Scientist: The target is the CRISPR-associated endoribonuclease Cas2 from a Chloroflexota bacterium.

Target sequence: MRYLISYDLRAPNRDYERLYSALDGIGAKRVLESAWAVQVTNMGAAGIRDWVRQYTDDDDGVLVSPLQTDWAAWRAQVNINDV

Starting nanobody: QVQLVESGGGLVQPGGSLRLSCVASGFTLSSYDMNWFRQAPGKEREFVAGVGGVFPFTYYADSVKGRFTVSRDDAKNTVYLQMNSLKPEDTGVYYCKRLKLYGVPALWGQGTQVTVSS

Predicted structure:
Amino acid sequence: MRYLISYDLRAPNRDYERLYSALDGIGAKRVLESAWAVQVTNMGAAGIRDWVRQYTDDDDGVLVSPLQTDWAAWRAQVNINDV
Amino acid sequence: QVQLVESGGGLVQPGGSLRLSCVASGFTLSSYDMNWFRQAPGKEREFVAGVGGVFPFTYYADSVKGRFTVSRDDAKNTVYLQMNSLKPEDTGVYYCKRLKLYGVPALWGQGTQVTVSS
């Protein structure tokens, strides 16, 4: 199933390079500056959220939702159909 | 007791190789993402390499990419760091880290010294 991962990174002094490398490592594609799309099987939105939180602080926001076929994007960095 | 114990450090000449091991005890490694960090004298700990638990992937700091390889053997509850083409700049204490997971805090090993000197 395809999922949208979105985050709100609130800590100004944190190095989030490990988060970006980990998302890239699981095959996620960056759609917007704070939004990624990923194809995942055998894991639901809560599992993906908990995995992402390994790389964020408790103050950061994380949202994970299924991406249905009725999506739309403006100025996206990638076509979600290619994820 | 829940712990990580690193080994395999030592003194090596530039261009040499070392293989570090990180043995976990008191918990099962298989679910956790694991990282290697290092700390040079007078500097903060810096990320070196990471290996995924649930998702199979590896990633590296730019300074070690192409020279270091991280791996895991979950049957032996162990993470490895193969370090090739070592440089004096790689000198430091190398730490294994189990990343936090919901309800479970991060865990650091004690470290193993790596010294690259002619």

Colleague: All structures and binding effects here are inferred by computation, not observed.

Scientist: Numbering sequentially along each chain, does a binder with p.Phe55Ile and p.Phe57His in CDR2 and p.Leu99Asp in CDR3 outperform the starting design?

Colleague: No, it is predicted to underperform. Neither version has a reliable placement on the target, so contacts cannot explain why, and no single mutation can be blamed.

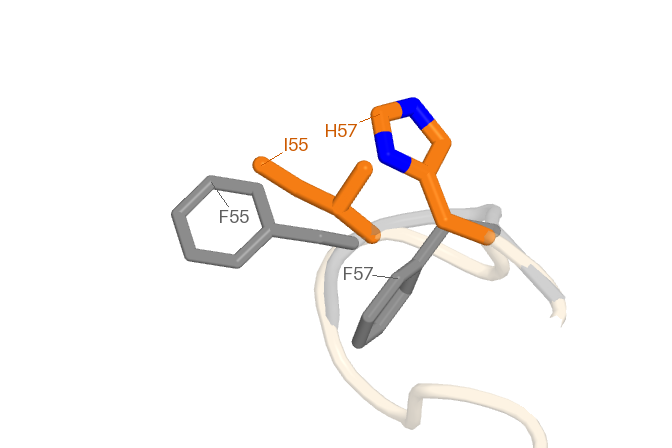
Binder mutations p.Phe57His and p.Phe55Ile, with the old binder laid onto the new pose; close-ups show old side chains in gray, new ones in orange and target residues in blue, though none is near enough here. Each close-up shows one of several predicted models, with close polar atoms joined by dashes; the text follows the consensus of the predictions, so the two can differ.

Scientist: Suppose p.Asn35Asp is introduced into CDR1. What happens to binding?

Colleague: It is predicted to weaken. An amide becomes a similarly sized acid, but with the docking still uncertain, the cause is unclear.

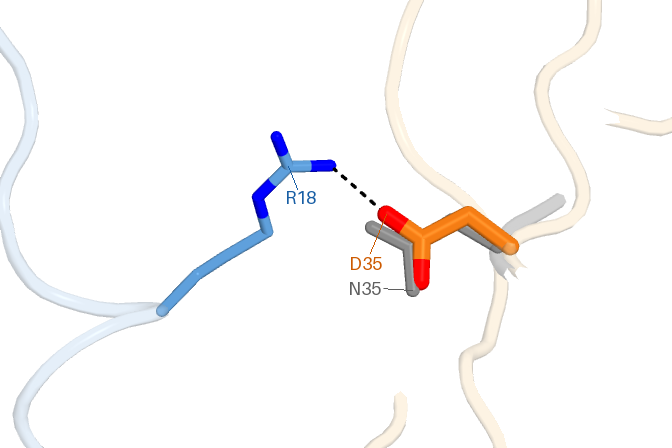
Binder mutation p.Asn35Asp, with target Arg18.

Scientist: With p.Asp33Asn, also in CDR1, does it become a poorer binder?

Colleague: Yes, a poorer one in the predictions. This removes a negative charge, though again there are no dependable contacts to compare.

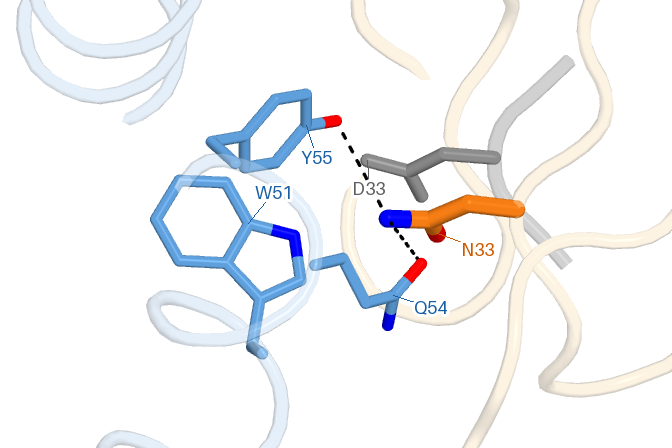
Binder mutation p.Asp33Asn, with target Trp51, Gln54 and Tyr55.

Scientist: Does p.Phe57Leu in CDR2 make a better or a worse binder?

Colleague: A worse one, as modelled. Leucine stays hydrophobic but lacks the flat ring, a loss I cannot tie to any contact while the placement is unresolved. The starting design remains the baseline.

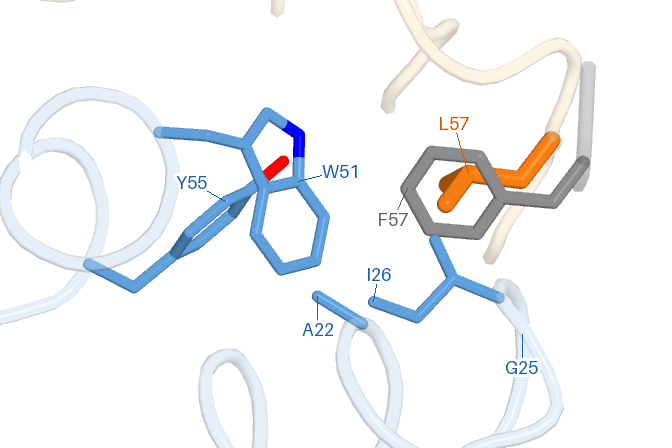
Binder mutation p.Phe57Leu, with target Ala22, Gly25, Ile26, Trp51 and Tyr55.

Scientist: Does combining p.Val54Leu, p.Phe55Leu and p.Tyr59Val in CDR2 outperform the baseline?

Colleague: Yes, by a large predicted margin, and all three carry forward. The binder now settles into a defined position. Its Leu54 lies against target Met43 and makes a backbone hydrogen bond to target Asn42. Its Leu55 nestles against target Ile26, Met43 and Trp51, while its Val59 meets target Ser21. The leucines plausibly suit this greasy patch by shielding it from water, but this round cannot divide the credit.

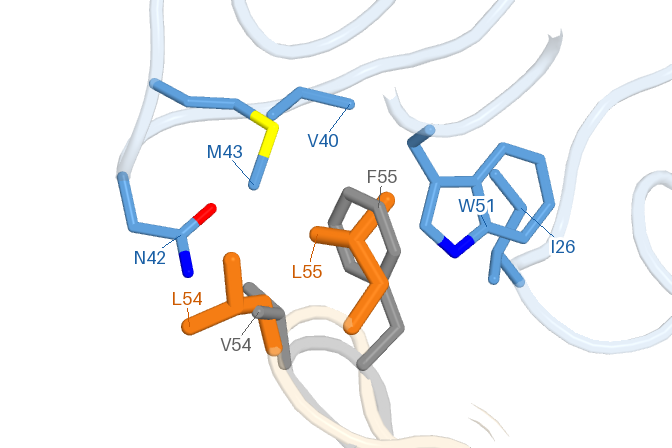
Binder mutations p.Phe55Leu and p.Val54Leu, with target Ile26, Val40, Asn42, Met43 and Trp51.

Scientist: What happens if p.Leu99Ile is introduced into CDR3?

Colleague: Predicted binding weakens sharply. Binder Leu99 rests against target Gln54 and Tyr55, and with isoleucine the docking becomes unreliable. The two are isomers, so shape probably matters: isoleucine branches nearer the backbone and may fit less well.

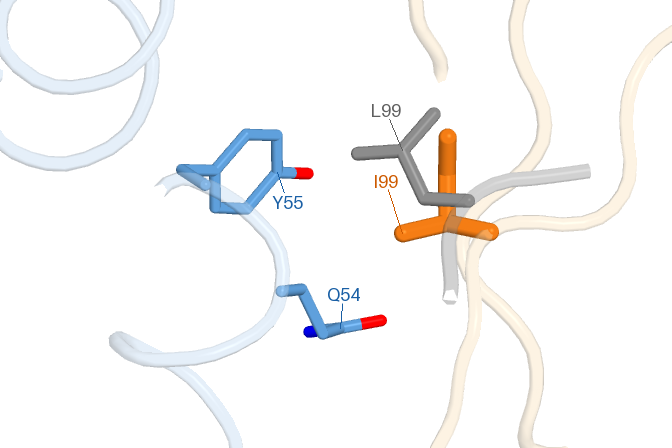
Binder mutation p.Leu99Ile, with target Gln54 and Tyr55.

Scientist: Would p.Leu29Phe in CDR1 make it a poorer binder?

Colleague: No, it is predicted to be a better one, and this becomes the baseline. Neither side chain keeps in contact with the target, so the interface does not explain the gain. The ring might support the loop from within, but that is conjecture.

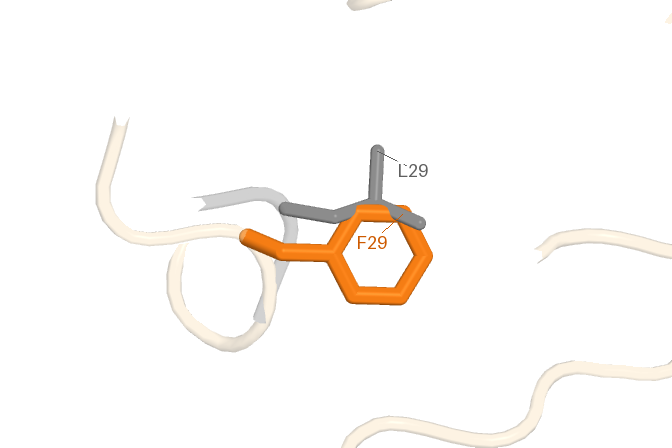
Binder mutation p.Leu29Phe, with no target residue close enough to draw.

Scientist: Take p.Tyr32Leu, p.Pro56Trp and p.Leu99Pro together, one in each CDR. Better or worse?

Colleague: Far worse in the predictions, with no trustworthy placement left. In the baseline, binder Tyr32 grazes target Gln54, binder Pro56 brushes target Gly25 and Ile26, and binder Leu99 sits against target Gln54 and Tyr55. Moving prolines can reshape loops, and tryptophan adds considerable bulk, but the effects cannot be separated.

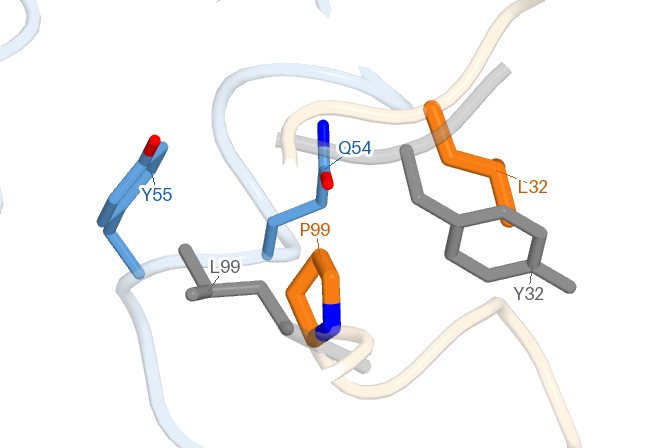
Binder mutations p.Leu99Pro and p.Tyr32Leu, with target Gln54 and Tyr55.

Scientist: Does the CDR2 variant p.Leu54Ile outperform the baseline?

Colleague: No, its predicted binding is weaker. Isoleucine keeps the contact with target Met43, but the backbone hydrogen bond to target Asn42 disappears. Branching beside the main chain may nudge the loop out of bonding position.

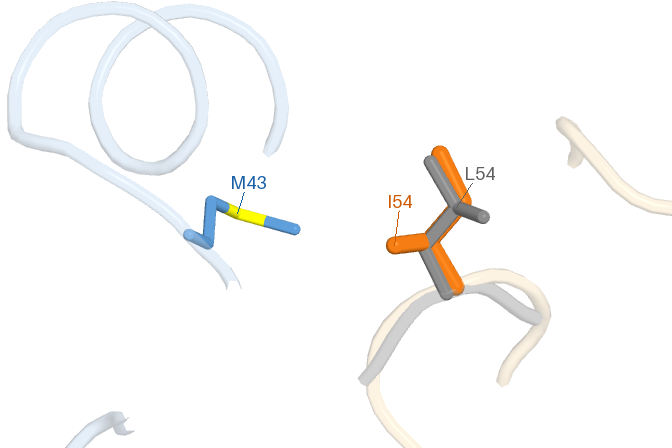
Binder mutation p.Leu54Ile, with target Met43.

Scientist: Suppose CDR3 carries p.Lys100Ser. What happens to binding?

Colleague: It is expected to weaken greatly. Binder Lys100 runs alongside target Gln54, hydrogen-bonds to the backbone of target Thr56 and forms a salt bridge with target Asp58. Serine has neither that reach nor the charge, which may be why the binder no longer docks convincingly.

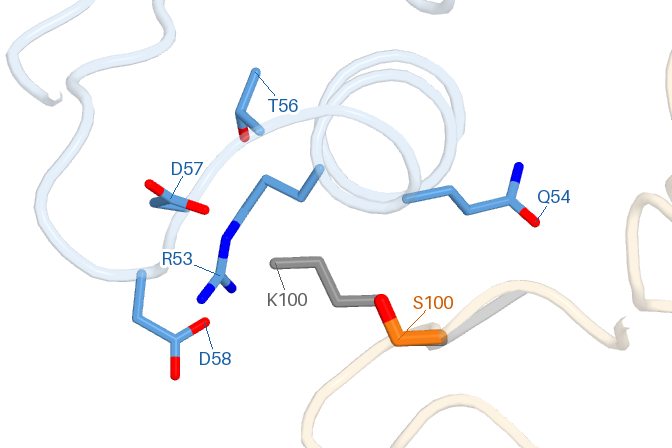
Binder mutation p.Lys100Ser laid onto the earlier design's pose, with target Arg53, Gln54, Thr56, Asp57 and Asp58.

Scientist: And with p.Lys100Thr, is it a poorer binder?

Colleague: Yes, much poorer as computed, and the placement is again uncertain. Threonine adds a methyl group to serine but remains short and neutral. It apparently cannot replace lysine's links to target Thr56 and Asp58.

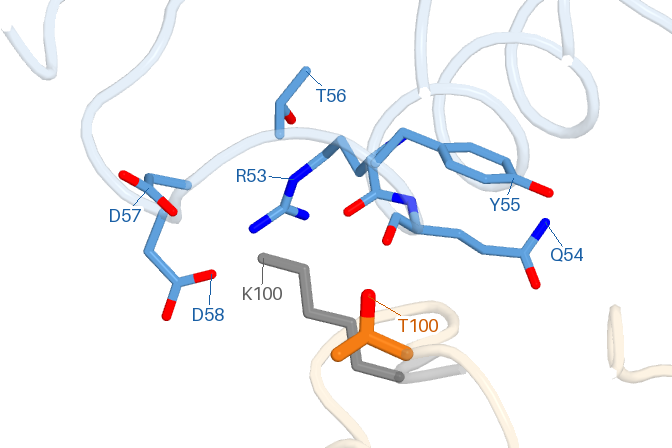
Binder mutation p.Lys100Thr laid onto the earlier design's pose, with target Arg53, Gln54, Tyr55, Thr56, Asp57 and Asp58.

Scientist: Does p.Tyr102Lys, further along CDR3, make a better or a worse binder?

Colleague: A better one by prediction, so it joins the baseline. Binder Tyr102 only skims target Asp50 and Arg53, whereas the lysine settles against Asp50. A flexible, positive side chain plausibly suits that acidic neighbor, although no salt bridge is modelled.

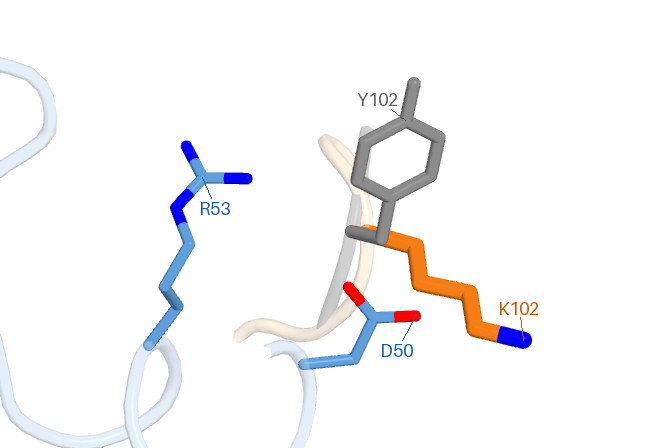
Binder mutation p.Tyr102Lys, with target Asp50 and Arg53.

Scientist: Does p.Asp33Phe in CDR1 outperform this baseline?

Colleague: No, it is predicted to fall far short. Binder Asp33 hydrogen-bonds to target Trp51, Gln54 and Tyr55, makes a backbone hydrogen bond with Gln54, and fits closely against Gln54 and Tyr55. Phenylalanine's bulky ring cannot reproduce the side-chain bonds, and the defined docking is lost. Asparagine also fared worse on the starting design, suggesting that the small carboxylate itself matters.

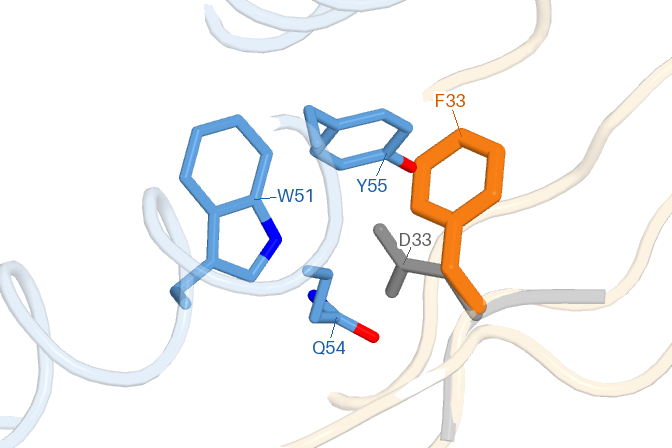
Binder mutation p.Asp33Phe laid onto the earlier design's pose, with target Trp51, Gln54 and Tyr55.

Scientist: What happens if p.Lys100Phe is introduced?

Colleague: Modelled binding drops steeply, leaving no credible placement. Phenylalanine offers more surface than serine or threonine, but nothing to bond with target Thr56 or Asp58. All three lack lysine's long reach and positive tip, which seems the likeliest common cause.

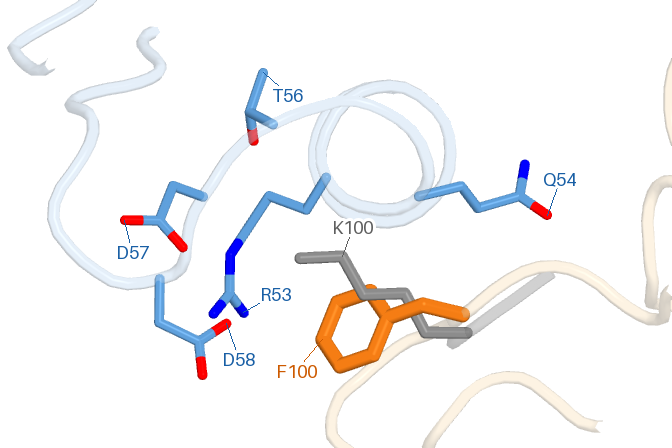
Binder mutation p.Lys100Phe laid onto the earlier design's pose, with target Arg53, Gln54, Thr56, Asp57 and Asp58.

Scientist: Would p.Leu55Ala in CDR2 make it a poorer binder?

Colleague: Yes, a far poorer one in the predictions. Binder Leu55 covers target Ile26, Met43 and Trp51. Alanine's methyl group is probably too small to fill that space, and the binder loses its settled position. This isolates the value of leucine over alanine, though not over the original phenylalanine.

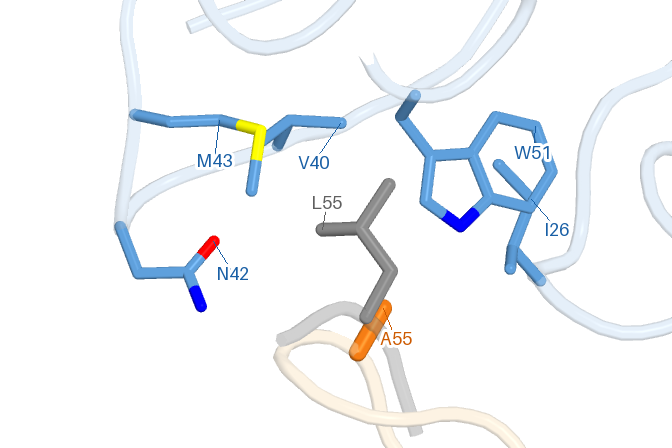
Binder mutation p.Leu55Ala, laid onto the earlier design's pose, with target Ile26, Val40, Asn42, Met43 and Trp51.

Scientist: With Lys102 now in the binder, does p.Leu54Ile make it better or worse?

Colleague: Worse again, as predicted here too. The contact with target Met43 survives and the backbone hydrogen bond to target Asn42 goes, so the preference for leucine holds on both backgrounds.

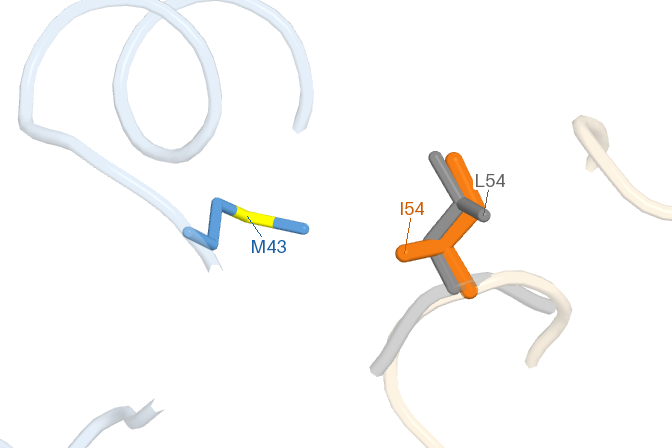
Binder mutation p.Leu54Ile, with target Met43.

Scientist: Which design is best overall?

Colleague: The one carrying p.Leu29Phe, p.Val54Leu, p.Phe55Leu, p.Tyr59Val and p.Tyr102Lys. It is predicted to bind far better than the starting design, with moderate confidence in its modelled interface.

Final sequence: QVQLVESGGGLVQPGGSLRLSCVASGFTFSSYDMNWFRQAPGKEREFVAGVGGLLPFTVYADSVKGRFTVSRDDAKNTVYLQMNSLKPEDTGVYYCKRLKLKGVPALWGQGTQVTVSS

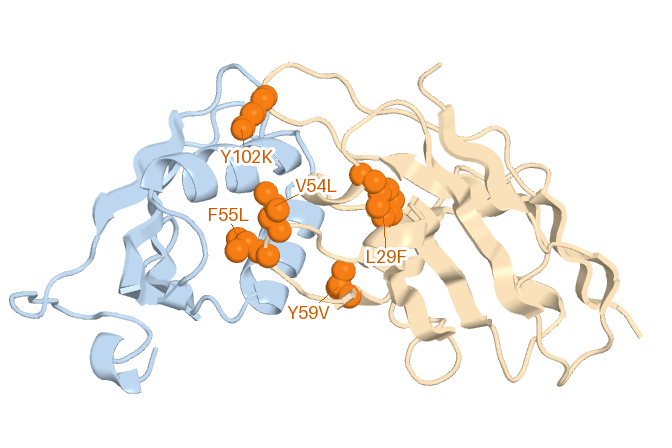
The final complex, with the target pale blue, the binder pale orange and side chains that differ from the start as orange spheres.

Scientist: So what does this target want from a binder?

Colleague: The predictions favor hydrophobic coverage of one patch and well-placed polar groups beside it. In CDR2, they favor binder Leu55 against target Ile26, Met43 and Trp51, and binder Leu54 against target Met43, with its backbone bonded to Asn42. Binder Phe57 extends the coverage across target Ala22, Gly25, Ile26 and Trp51, while framework Phe47 meets target Arg18.

Around target Gln54, they favor a small hydrogen-bond acceptor, binder Asp33, which also reaches target Trp51 and Tyr55. Binder Leu99 and Leu101 add nonpolar contact with target Gln54, though Leu101 is untested. Long, positive side chains suit the acidic spots: binder Lys100 for target Asp58 and the Thr56 backbone, and binder Lys102 beside target Asp50. Binder Phe29 is favored without direct contact.

In the binder, the predictions argue against isoleucine at 54 or 99, shrinking Leu55 to alanine, an aromatic ring at 33, and a neutral replacement for Lys100. Even a swap between isomers can carry a large predicted cost, so shape deserves as much attention as chemical class.